# Tuning an Antibody Fv Against Ribosomal Protein bL33m

The starting design is an antibody Fv set against the strands of bL33m, a protein of the large mitochondrial ribosomal subunit in placental mammals.

Target sequence: MFLSAVFFAKSKSKNILVRMVSEAGTGFCFNTKRNRLREKLTLLHYDPVVKQRVLFVEKKKIRSL

Starting design: VH: EVQLVESGGGLVQPGGSLRLSCAASGFSVDDYEIHWVRQAPGKGLEWVASIVHFLGFTYYADSVKGRFTISADTSKNTAYLQMNSLRAEDTAVYYCARVRTLTNLSLAYWGQGTLVTVSS VL: DIQMTQSPSSLSASVGDRVTITCRASQSVLNLLAWYQQKPGKAPKLLIYSATSLQSGVPSRFSGSRSGTDFTLTISSLQPEDFATYYCQQSLRLPDTFGQGTKVEIK

Predicted complex (target, then binder):
Amino acid sequence: MFLSAVFFAKSKSKNILVRMVSEAGTGFCFNTKRNRLREKLTLLHYDPVVKQRVLFVEKKKIRSL
Amino acid sequence: EVQLVESGGGLVQPGGSLRLSCAASGFSVDDYEIHWVRQAPGKGLEWVASIVHFLGFTYYADSVKGRFTISADTSKNTAYLQMNSLRAEDTAVYYCARVRTLTNLSLAYWGQGTLVTVSS
Amino acid sequence: DIQMTQSPSSLSASVGDRVTITCRASQSVLNLLAWYQQKPGKAPKLLIYSATSLQSGVPSRFSGSRSGTDFTLTISSLQPEDFATYYCQQSLRLPDTFGQGTKVEIK
């Protein structure tokens, strides 16, 4: 008896493109990938407008990759 | 456990080139900032370069900008420092180091260092 | 660039002494200040992060404090294994900069 292979649709990409926004309020931002199953990113990174490291927080998902 | 192992140091003439390697284990080079810090014999610590590979950012000290290139290869879990146009003042022990976390950039993990000697 | 000035450049102390090392930033670095210990022939070891926080595995005799742009590393009771050189480092502005070091020697 052959068990039919369940024909899986290809899963969606494991990565999403997100926007990281400076907490210094400068409007400086950048986009990056992260695994969609991981928690939202927070990181300390250089903001060229204030010329120092500041917190960046993930503000929105741009698209699935 | 987190480990970093530098290699590629040696004796080189002024104007020459070397590539240093920083082999990482216990974490991915794609997940944390990696820094190169050097120490001239009998002297203090000097920051050289950093890479935030997963974000695509690299930074350099003015003393090495245009001559050194920091990079990473995620498939080999290794960071590199390509050093070109070497000068006698580049003679130092070169350490690679990893930041504590993504929100704390203190250098919590260090390799053993590799010696670069630039001499005629 | 932010200059980090340590004092003293060196000191001699006995086992059991209270040792204080200072680091002054030329401008505000907020609390983005770390302290490192380095023994001859070895890589630096992180002691204190965020000016006052003790790194995991570091003995509680080490402590850090901040007053404005002045930072202090204190060893409450010096042990034989504490004879080393100590560095501060700021990580607020590029380039990251270290103090010139403070060598702690046995009296």

Residues are numbered sequentially along each chain, not by an antibody convention. All structures here are computer models, and every binding outcome is predicted from them rather than measured.

The heavy-chain CDR-H2 loop lies over target Phe30, Thr32, Leu43, His45 and Tyr46. CDR-H3 runs along target Thr42 to Leu44, pairing backbones with Leu44. The light-chain CDR-L3 loop meets target Tyr46 and Lys51 to Arg53, and both heavy-chain Glu33 and light-chain Asp96 form salt bridges with that arginine. Each mutant is built on the best design so far, called the working design, and compared with it.

## 1. Light-chain R93Q

Arg93, in CDR-L3, hydrogen-bonds to the backbone of target Lys51 and rests against Lys51 and Gln52. The swap is predicted to leave binding about as it is, so the working design stays.

Gln93 keeps only the Gln52 packing, and heavy-chain Glu33 loses its salt bridge. Neither that bridge nor the Lys51 contact seems essential.

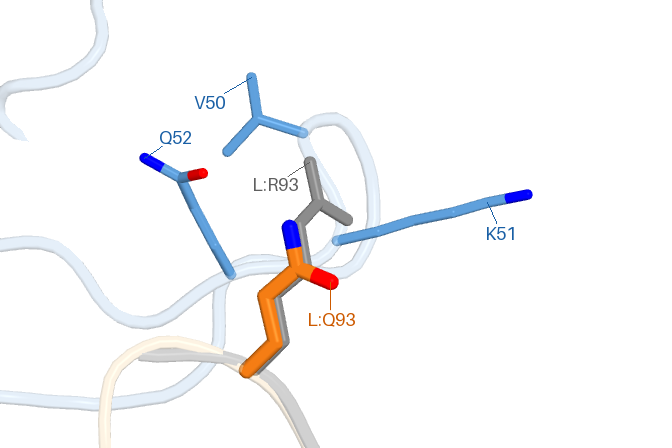
Light-chain R93Q beside target Val50, Lys51 and Gln52, with the old side chain gray, the new one orange and target residues blue. Dashes in these pictures mark polar contacts in a single prediction; some don't hold up in repeat predictions, and the text doesn't count them.

## 2. Heavy-chain F57I + L102K, light-chain S91N

Phe57 lies against target Phe30 and His45, while Leu102 and Ser91 use their backbones to bond with target Leu44 and Arg53, respectively. The swaps produce roughly equivalent predicted binding and are not kept.

Both backbone bonds survive. Ile57 only grazes His45, and the heavy-chain Glu33 bridge and Tyr59 hydrogen bond to His45 disappear. Lys102, however, lays its long side chain against target Leu41 and Leu43, so gains may offset losses.

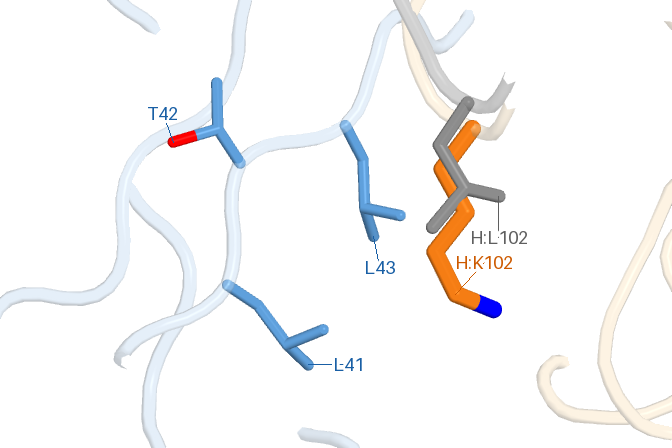
Heavy-chain L102K beside target Leu41, Thr42 and Leu43.

## 3. Heavy-chain L55N

Leu55, in CDR-H2, touches target Phe30, Thr32, Leu43 and His45. Once L55N is introduced, the Fv becomes a tighter binder in the model, and this mutant becomes the working design.

Asn55 still meets Phe30 and hydrogen-bonds to His45, while heavy-chain Tyr59 gives up its bond to that histidine. A compact side chain may suit this spot better than a broad hydrophobic contact does.

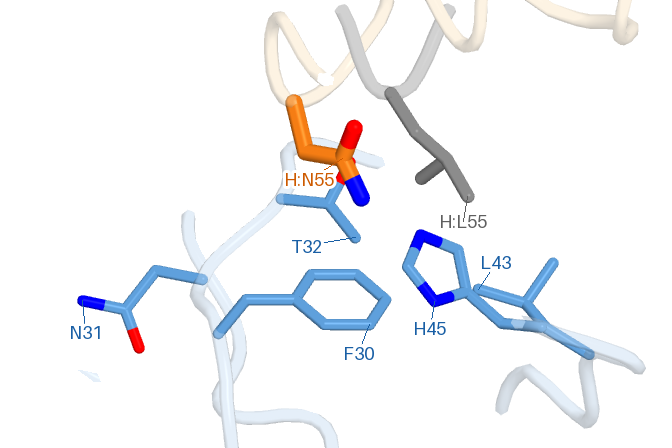
Heavy-chain L55N among target Phe30, Asn31, Thr32, Leu43 and His45.

## 4. Heavy-chain H35W + V52L + F57L + T103Y

His35 grazes target Arg53, Val52 touches His45, Phe57 covers Phe30 and His45, and Thr103 rests on Thr42 and Leu43. Computationally, this mutant binds very unfavorably compared with the working design.

Trp35 and Tyr103 add bulk without finding new partners, Leu52 leaves His45, and Leu57 leaves Phe30. Heavy-chain Glu33, Phe54 and Asn55 also lose contacts. Larger side chains may unsettle the loops, though no single swap can be blamed.

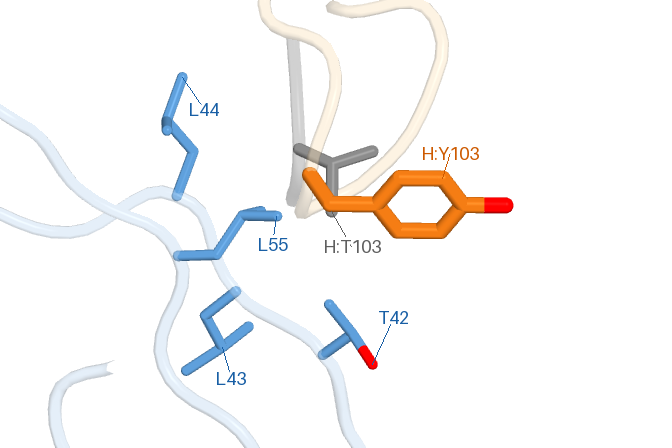
Heavy-chain T103Y beside target Thr42, Leu43, Leu44 and Leu55.

## 5. Heavy-chain L105M, light-chain S91E + L92Y

Leu105 lies against target Leu44 and Arg53. Ser91 and Leu92 bond to Arg53 through their backbones, and Leu92 also touches Gln52. Together the swaps appear highly detrimental to predicted binding.

All these contacts persist, and Tyr92 even adds a hydrogen bond to Gln52. The contacts do not explain the loss.

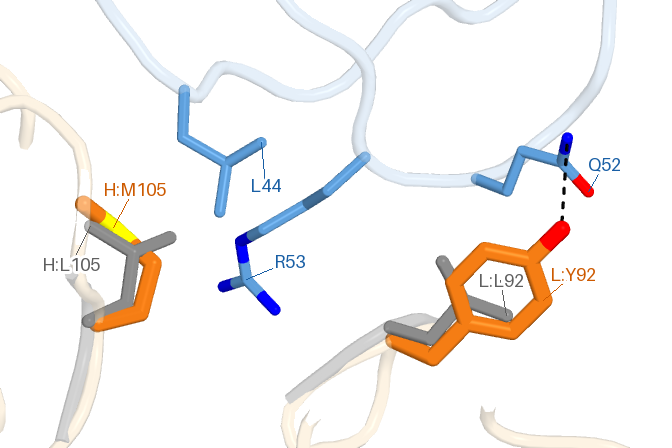
Light-chain L92Y and heavy-chain L105M around target Leu44, Gln52 and Arg53.

## 6. Light-chain N31D

Asn31, in CDR-L1, has no lasting contact with the target. Taken on its own, N31D appears binding-neutral in the model and is not kept.

Asp31 finds no partner either, so its charge is probably too remote to matter.

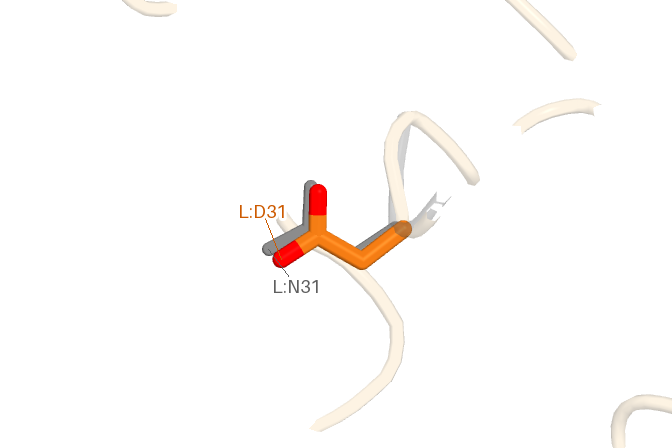
Light-chain N31D, with no target residue near enough to draw.

## 7. Heavy-chain F57I + Y59F, light-chain S91R + R93I

Phe57 covers target Phe30 and His45, Tyr59 rests on Tyr46, Ser91 bonds to Arg53, and Arg93 engages Lys51 and Gln52. These swaps are predicted to weaken binding sharply.

Phe59 holds on to Tyr46, but both isoleucines merely brush the target, and heavy-chain Glu33 and Phe54 lose contacts. Arg91 keeps the backbone bond while placing a positive charge near target Arg53. Repulsion plausibly compounds the thinner packing.

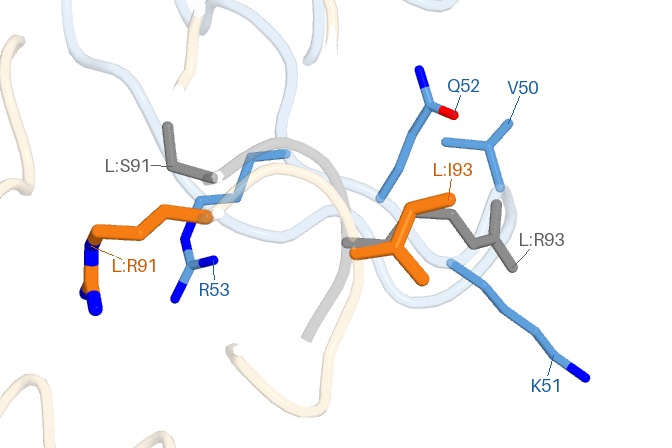
Light-chain R93I + S91R beside target Val50, Lys51, Gln52 and Arg53.

## 8. Light-chain D96K

Asp96, in CDR-L3, forms a salt bridge with target Arg53. Compared with the working design, D96K produces far looser predicted binding.

The model finds no reliable placement for this mutant, so new contacts cannot be assigned. The charge reversal presumably turns attraction into repulsion.

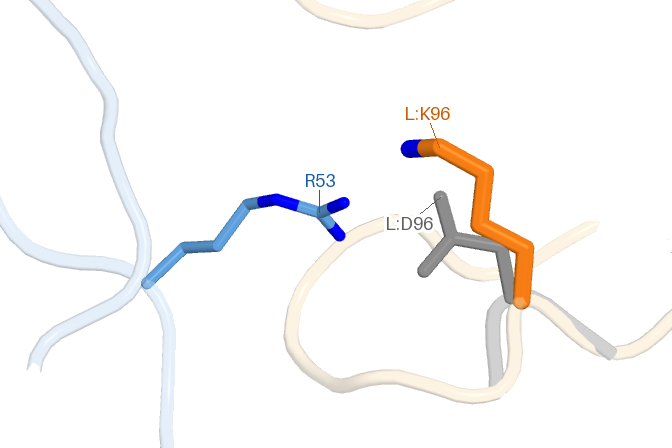
Light-chain D96K near target Arg53, with the mutant laid onto the earlier design's pose.

## 9. Light-chain D96P

Here the same salt-bridging aspartate gives way to an uncharged residue. With D96P, the Fv becomes a much weaker binder in the model.

Pro96 makes no lasting target contact, and light-chain Ser91 loses its bond to target Arg53. Proline may also distort the loop, but the two swaps at this position together suggest that Arg53 needs an acidic partner here.

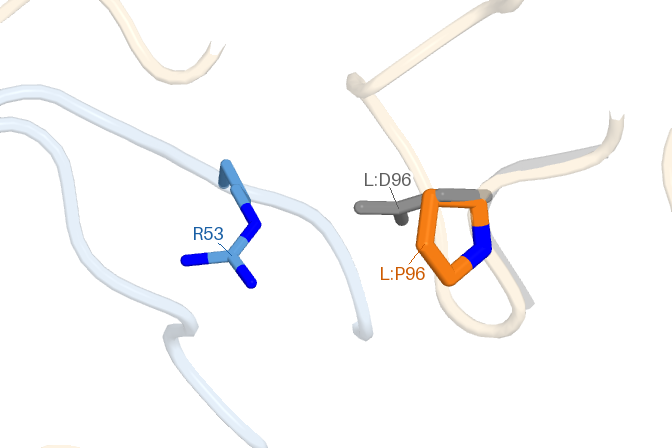
Light-chain D96P near target Arg53.

## 10. Heavy-chain F54L + L105Y, light-chain R93E

Phe54 rests on target Phe30 and Leu43, Leu105 on Leu44 and Arg53, and Arg93 engages Lys51 and Gln52. The computed binding of this mutant compares very unfavorably with that of the working design.

Leu54 only skims target Asn31 and Thr32. Tyr105 keeps the same partners, and Glu93 trades the Lys51 hydrogen bond for one to Gln52. Lost aromatic packing is a plausible cause, though it is not isolated.

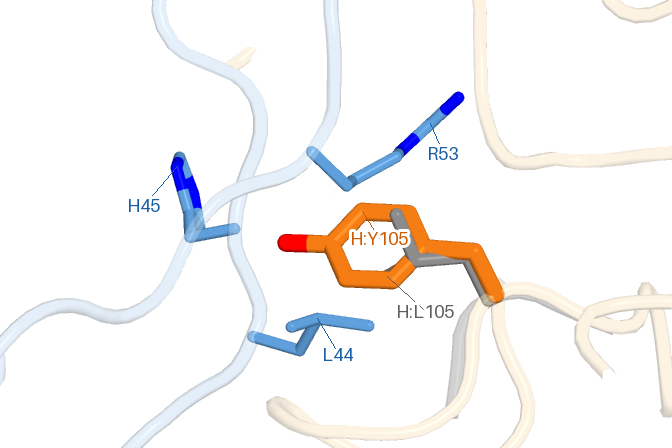
Heavy-chain L105Y beside target Leu44, His45 and Arg53, with the old binder laid onto the new pose.

## 11. Heavy-chain F57L

The ring of Phe57, in CDR-H2, lies against target Phe30 and His45. F57L appears detrimental to predicted binding.

Leu57 loses Phe30 and hardly reaches His45, and the heavy-chain Glu33 bridge goes too. A flat ring probably fits these aromatic neighbors better than a branched chain. In mutant 2, the accompanying swaps may have masked a similar cost.

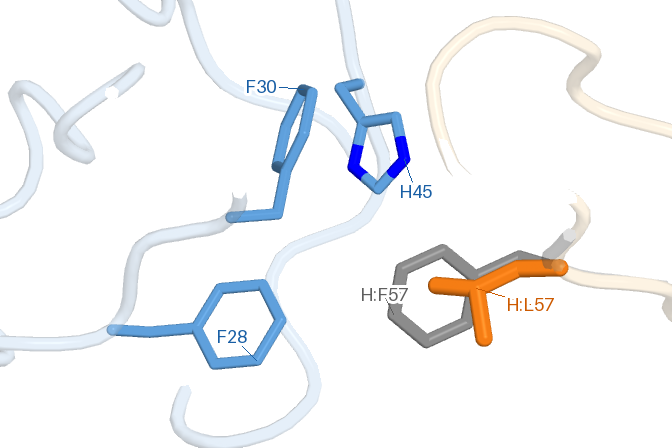
Heavy-chain F57L beside target Phe28, Phe30 and His45.

## 12. Heavy-chain D30T + F57D + Y59E

In the working design, Asp30 forms a salt bridge with target Lys33, Phe57 covers Phe30 and His45, and Tyr59 rests on Tyr46. Taken together, the swaps appear to strongly disfavor binding in the model.

Asp57 hydrogen-bonds to His45, but Thr30 and Glu59 lose hold of the target, and the heavy-chain Glu33 bridge breaks. Carboxylates are likely poor substitutes for rings on this aromatic surface.

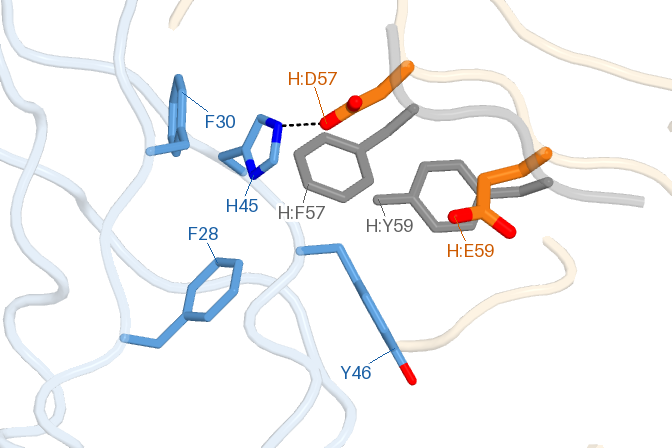
Heavy-chain F57D + Y59E beside target Phe28, Phe30, His45 and Tyr46.

## 13. Heavy-chain V52T + N104V, light-chain L30E + L32Q

Val52 touches target His45 and Leu32 touches Leu44, while Asn104 and Leu30 have no regular partners. The swaps are predicted to strengthen binding, and all are carried into the working design.

Glu30 gains a hydrogen bond to target Gln52. Thr52 and Gln32 touch their partners more lightly, Val104 stays out of contact, and the heavy-chain Glu33 bridge is lost. The new bond may explain the gain, but it is not tested alone.

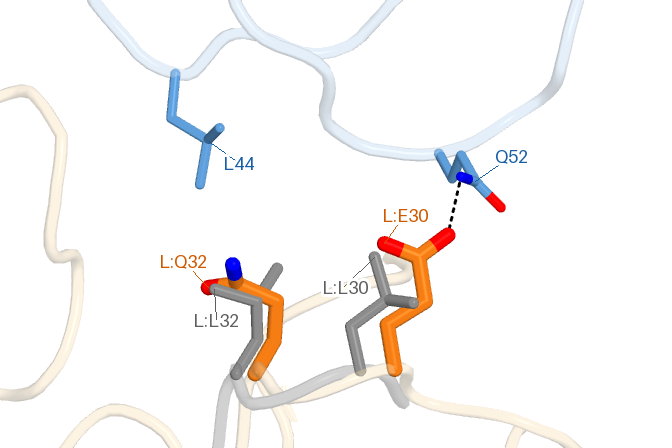
Light-chain L32Q + L30E beside target Leu44 and Gln52.

## 14. Heavy-chain H53V + N55F, light-chain E30P

His53 grazes target Thr32, Lys33 and Leu41, Asn55 now only brushes Asn31, and Glu30 bonds to Gln52. Against the working design, this mutant shows looser predicted binding.

Val53 and Pro30 lose contact. Phe55 spreads over target Phe30, Thr32, Leu41 and Leu43, and heavy-chain Phe54 gains Arg38 and Leu41. The extra packing apparently fails to repay the losses, and bulk at position 55 may itself be unhelpful.

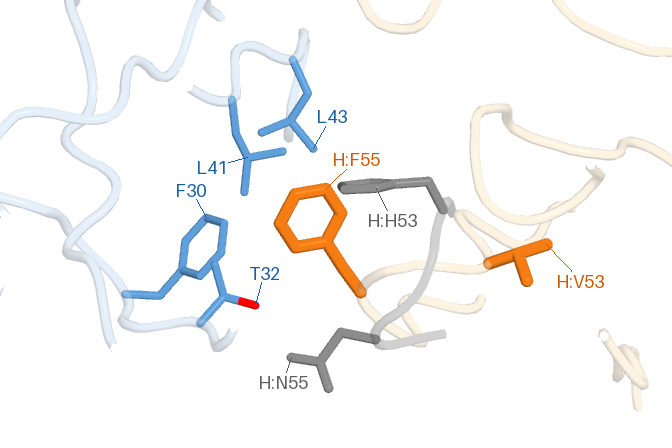
Heavy-chain N55F + H53V near target Phe30, Thr32, Leu41 and Leu43, with the old binder laid onto the new pose.

## 15. Heavy-chain F54S + Y59F, light-chain R93G

Phe54 now rests on target Lys33, Tyr59 on Tyr46, and Arg93 engages Lys51 and Gln52. Once these swaps are introduced, the Fv becomes a weaker binder in the model.

Phe59 keeps Tyr46, but Ser54 only skims Thr32, Gly93 only skims Arg53, and light-chain Glu30 loses its bond to Gln52. Removing large side chains probably loosens both ends of the interface.

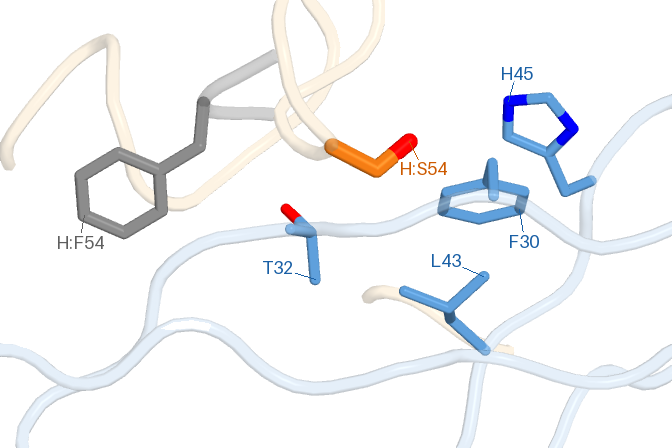
Heavy-chain F54S near target Phe30, Thr32, Leu43 and His45, with the old binder laid onto the new pose.

## 16. Heavy-chain E33D + N55V, light-chain S91N

Glu33 now just grazes target Leu44, Asn55 brushes Asn31, and Ser91 bonds to Arg53 through its backbone. Computationally, this mutant binds favorably compared with the working design and replaces it.

Asp33 has no lasting contact, while Val55 and Asn91 behave like their predecessors. The gains lie elsewhere: heavy-chain Asp31 forms a salt bridge with target Lys33, Thr52 settles on His45, and Phe54 reaches Leu17. Heavy-chain Thr103 eases off Thr42 and Leu43, and Leu105 off Arg53. The benefit may come from a resettling of the loops.

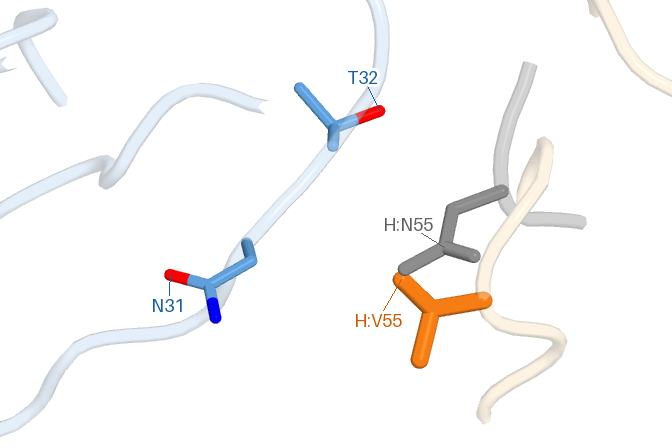
Heavy-chain N55V beside target Asn31 and Thr32.

## 17. Heavy-chain H53L + F57M + T103N, light-chain N91S

His53 now hydrogen-bonds to target Thr32, Phe57 covers Phe28, Phe30 and His45, Thr103 skims Thr42 to Leu44, and Asn91 bonds to Arg53. These swaps appear severely detrimental to predicted binding.

Asn103 and Ser91 preserve the old contacts, but Leu53 loses the target and Met57 retains only His45. Heavy-chain Phe54 trades Leu17 and Lys33 for Leu43 and a backbone bond to Thr32, and the Asp31 bridge breaks. CDR-H2 seems to slip without its histidine and phenylalanine anchors.

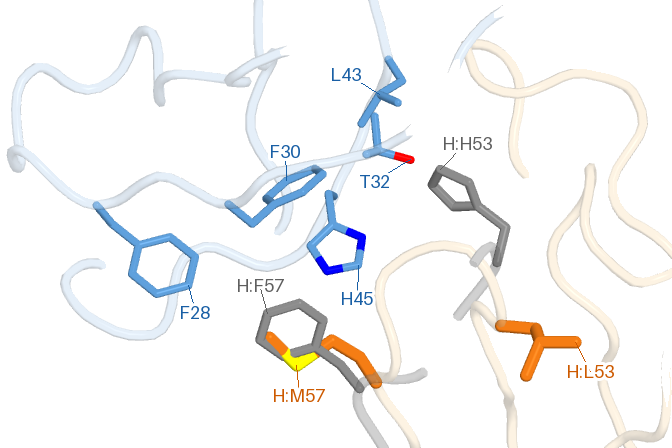
Heavy-chain F57M + H53L near target Phe28, Phe30, Thr32, Leu43 and His45.

## What the target wants from a binder

Mutant 16 is the best design overall, with a confidently modelled interface and far better predicted binding than the start. It carries heavy-chain E33D + V52T + L55V + N104V and light-chain L30E + L32Q + S91N.

Final design: VH: EVQLVESGGGLVQPGGSLRLSCAASGFSVDDYDIHWVRQAPGKGLEWVASITHFVGFTYYADSVKGRFTISADTSKNTAYLQMNSLRAEDTAVYYCARVRTLTVLSLAYWGQGTLVTVSS VL: DIQMTQSPSSLSASVGDRVTITCRASQSVENQLAWYQQKPGKAPKLLIYSATSLQSGVPSRFSGSRSGTDFTLTISSLQPEDFATYYCQQNLRLPDTFGQGTKVEIK

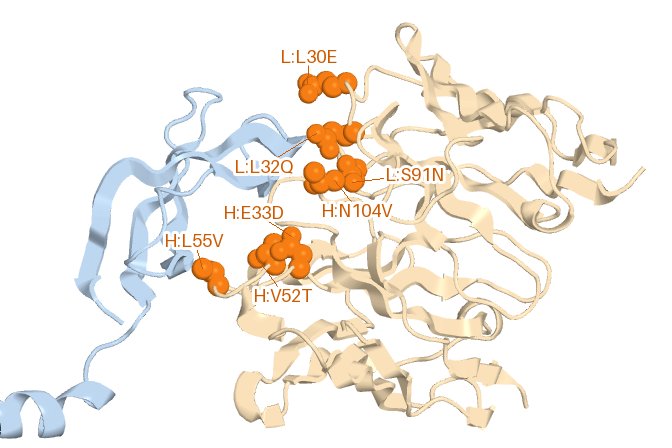
The final complex, with the target pale blue, the binder pale orange and side chains that differ from the start as orange spheres.

The predictions favor acidic partners for the target's basic residues. Light-chain Asp96 against Arg53 has the clearest support, and heavy-chain Asp30 and Asp31 both pair with Lys33. The heavy-chain Glu33 bridge is dispensable.

They also favor aromatic rings in CDR-H2, above all heavy-chain Phe57 over target Phe28, Phe30 and His45. Evidence from combined swaps supports Phe54 near Leu17 and Lys33, Tyr59 on Tyr46, and His53 bonding to Thr32. Position 55 does well with compact asparagine or valine.

The best design retains backbone bonds from heavy-chain Leu102 to target Leu44 and from light-chain residues 91 and 92 to Arg53. Leucines at heavy-chain 105 and light-chain 94 rest on Leu44 and Tyr46, while polar light-chain Glu30 and Arg93 engage Gln52.

The models argue against placing positive charge beside target Arg53, removing its aspartate partner, or replacing the CDR-H2 rings with aliphatic or acidic side chains. Added bulk or extra contacts alone do not promise tighter predicted binding.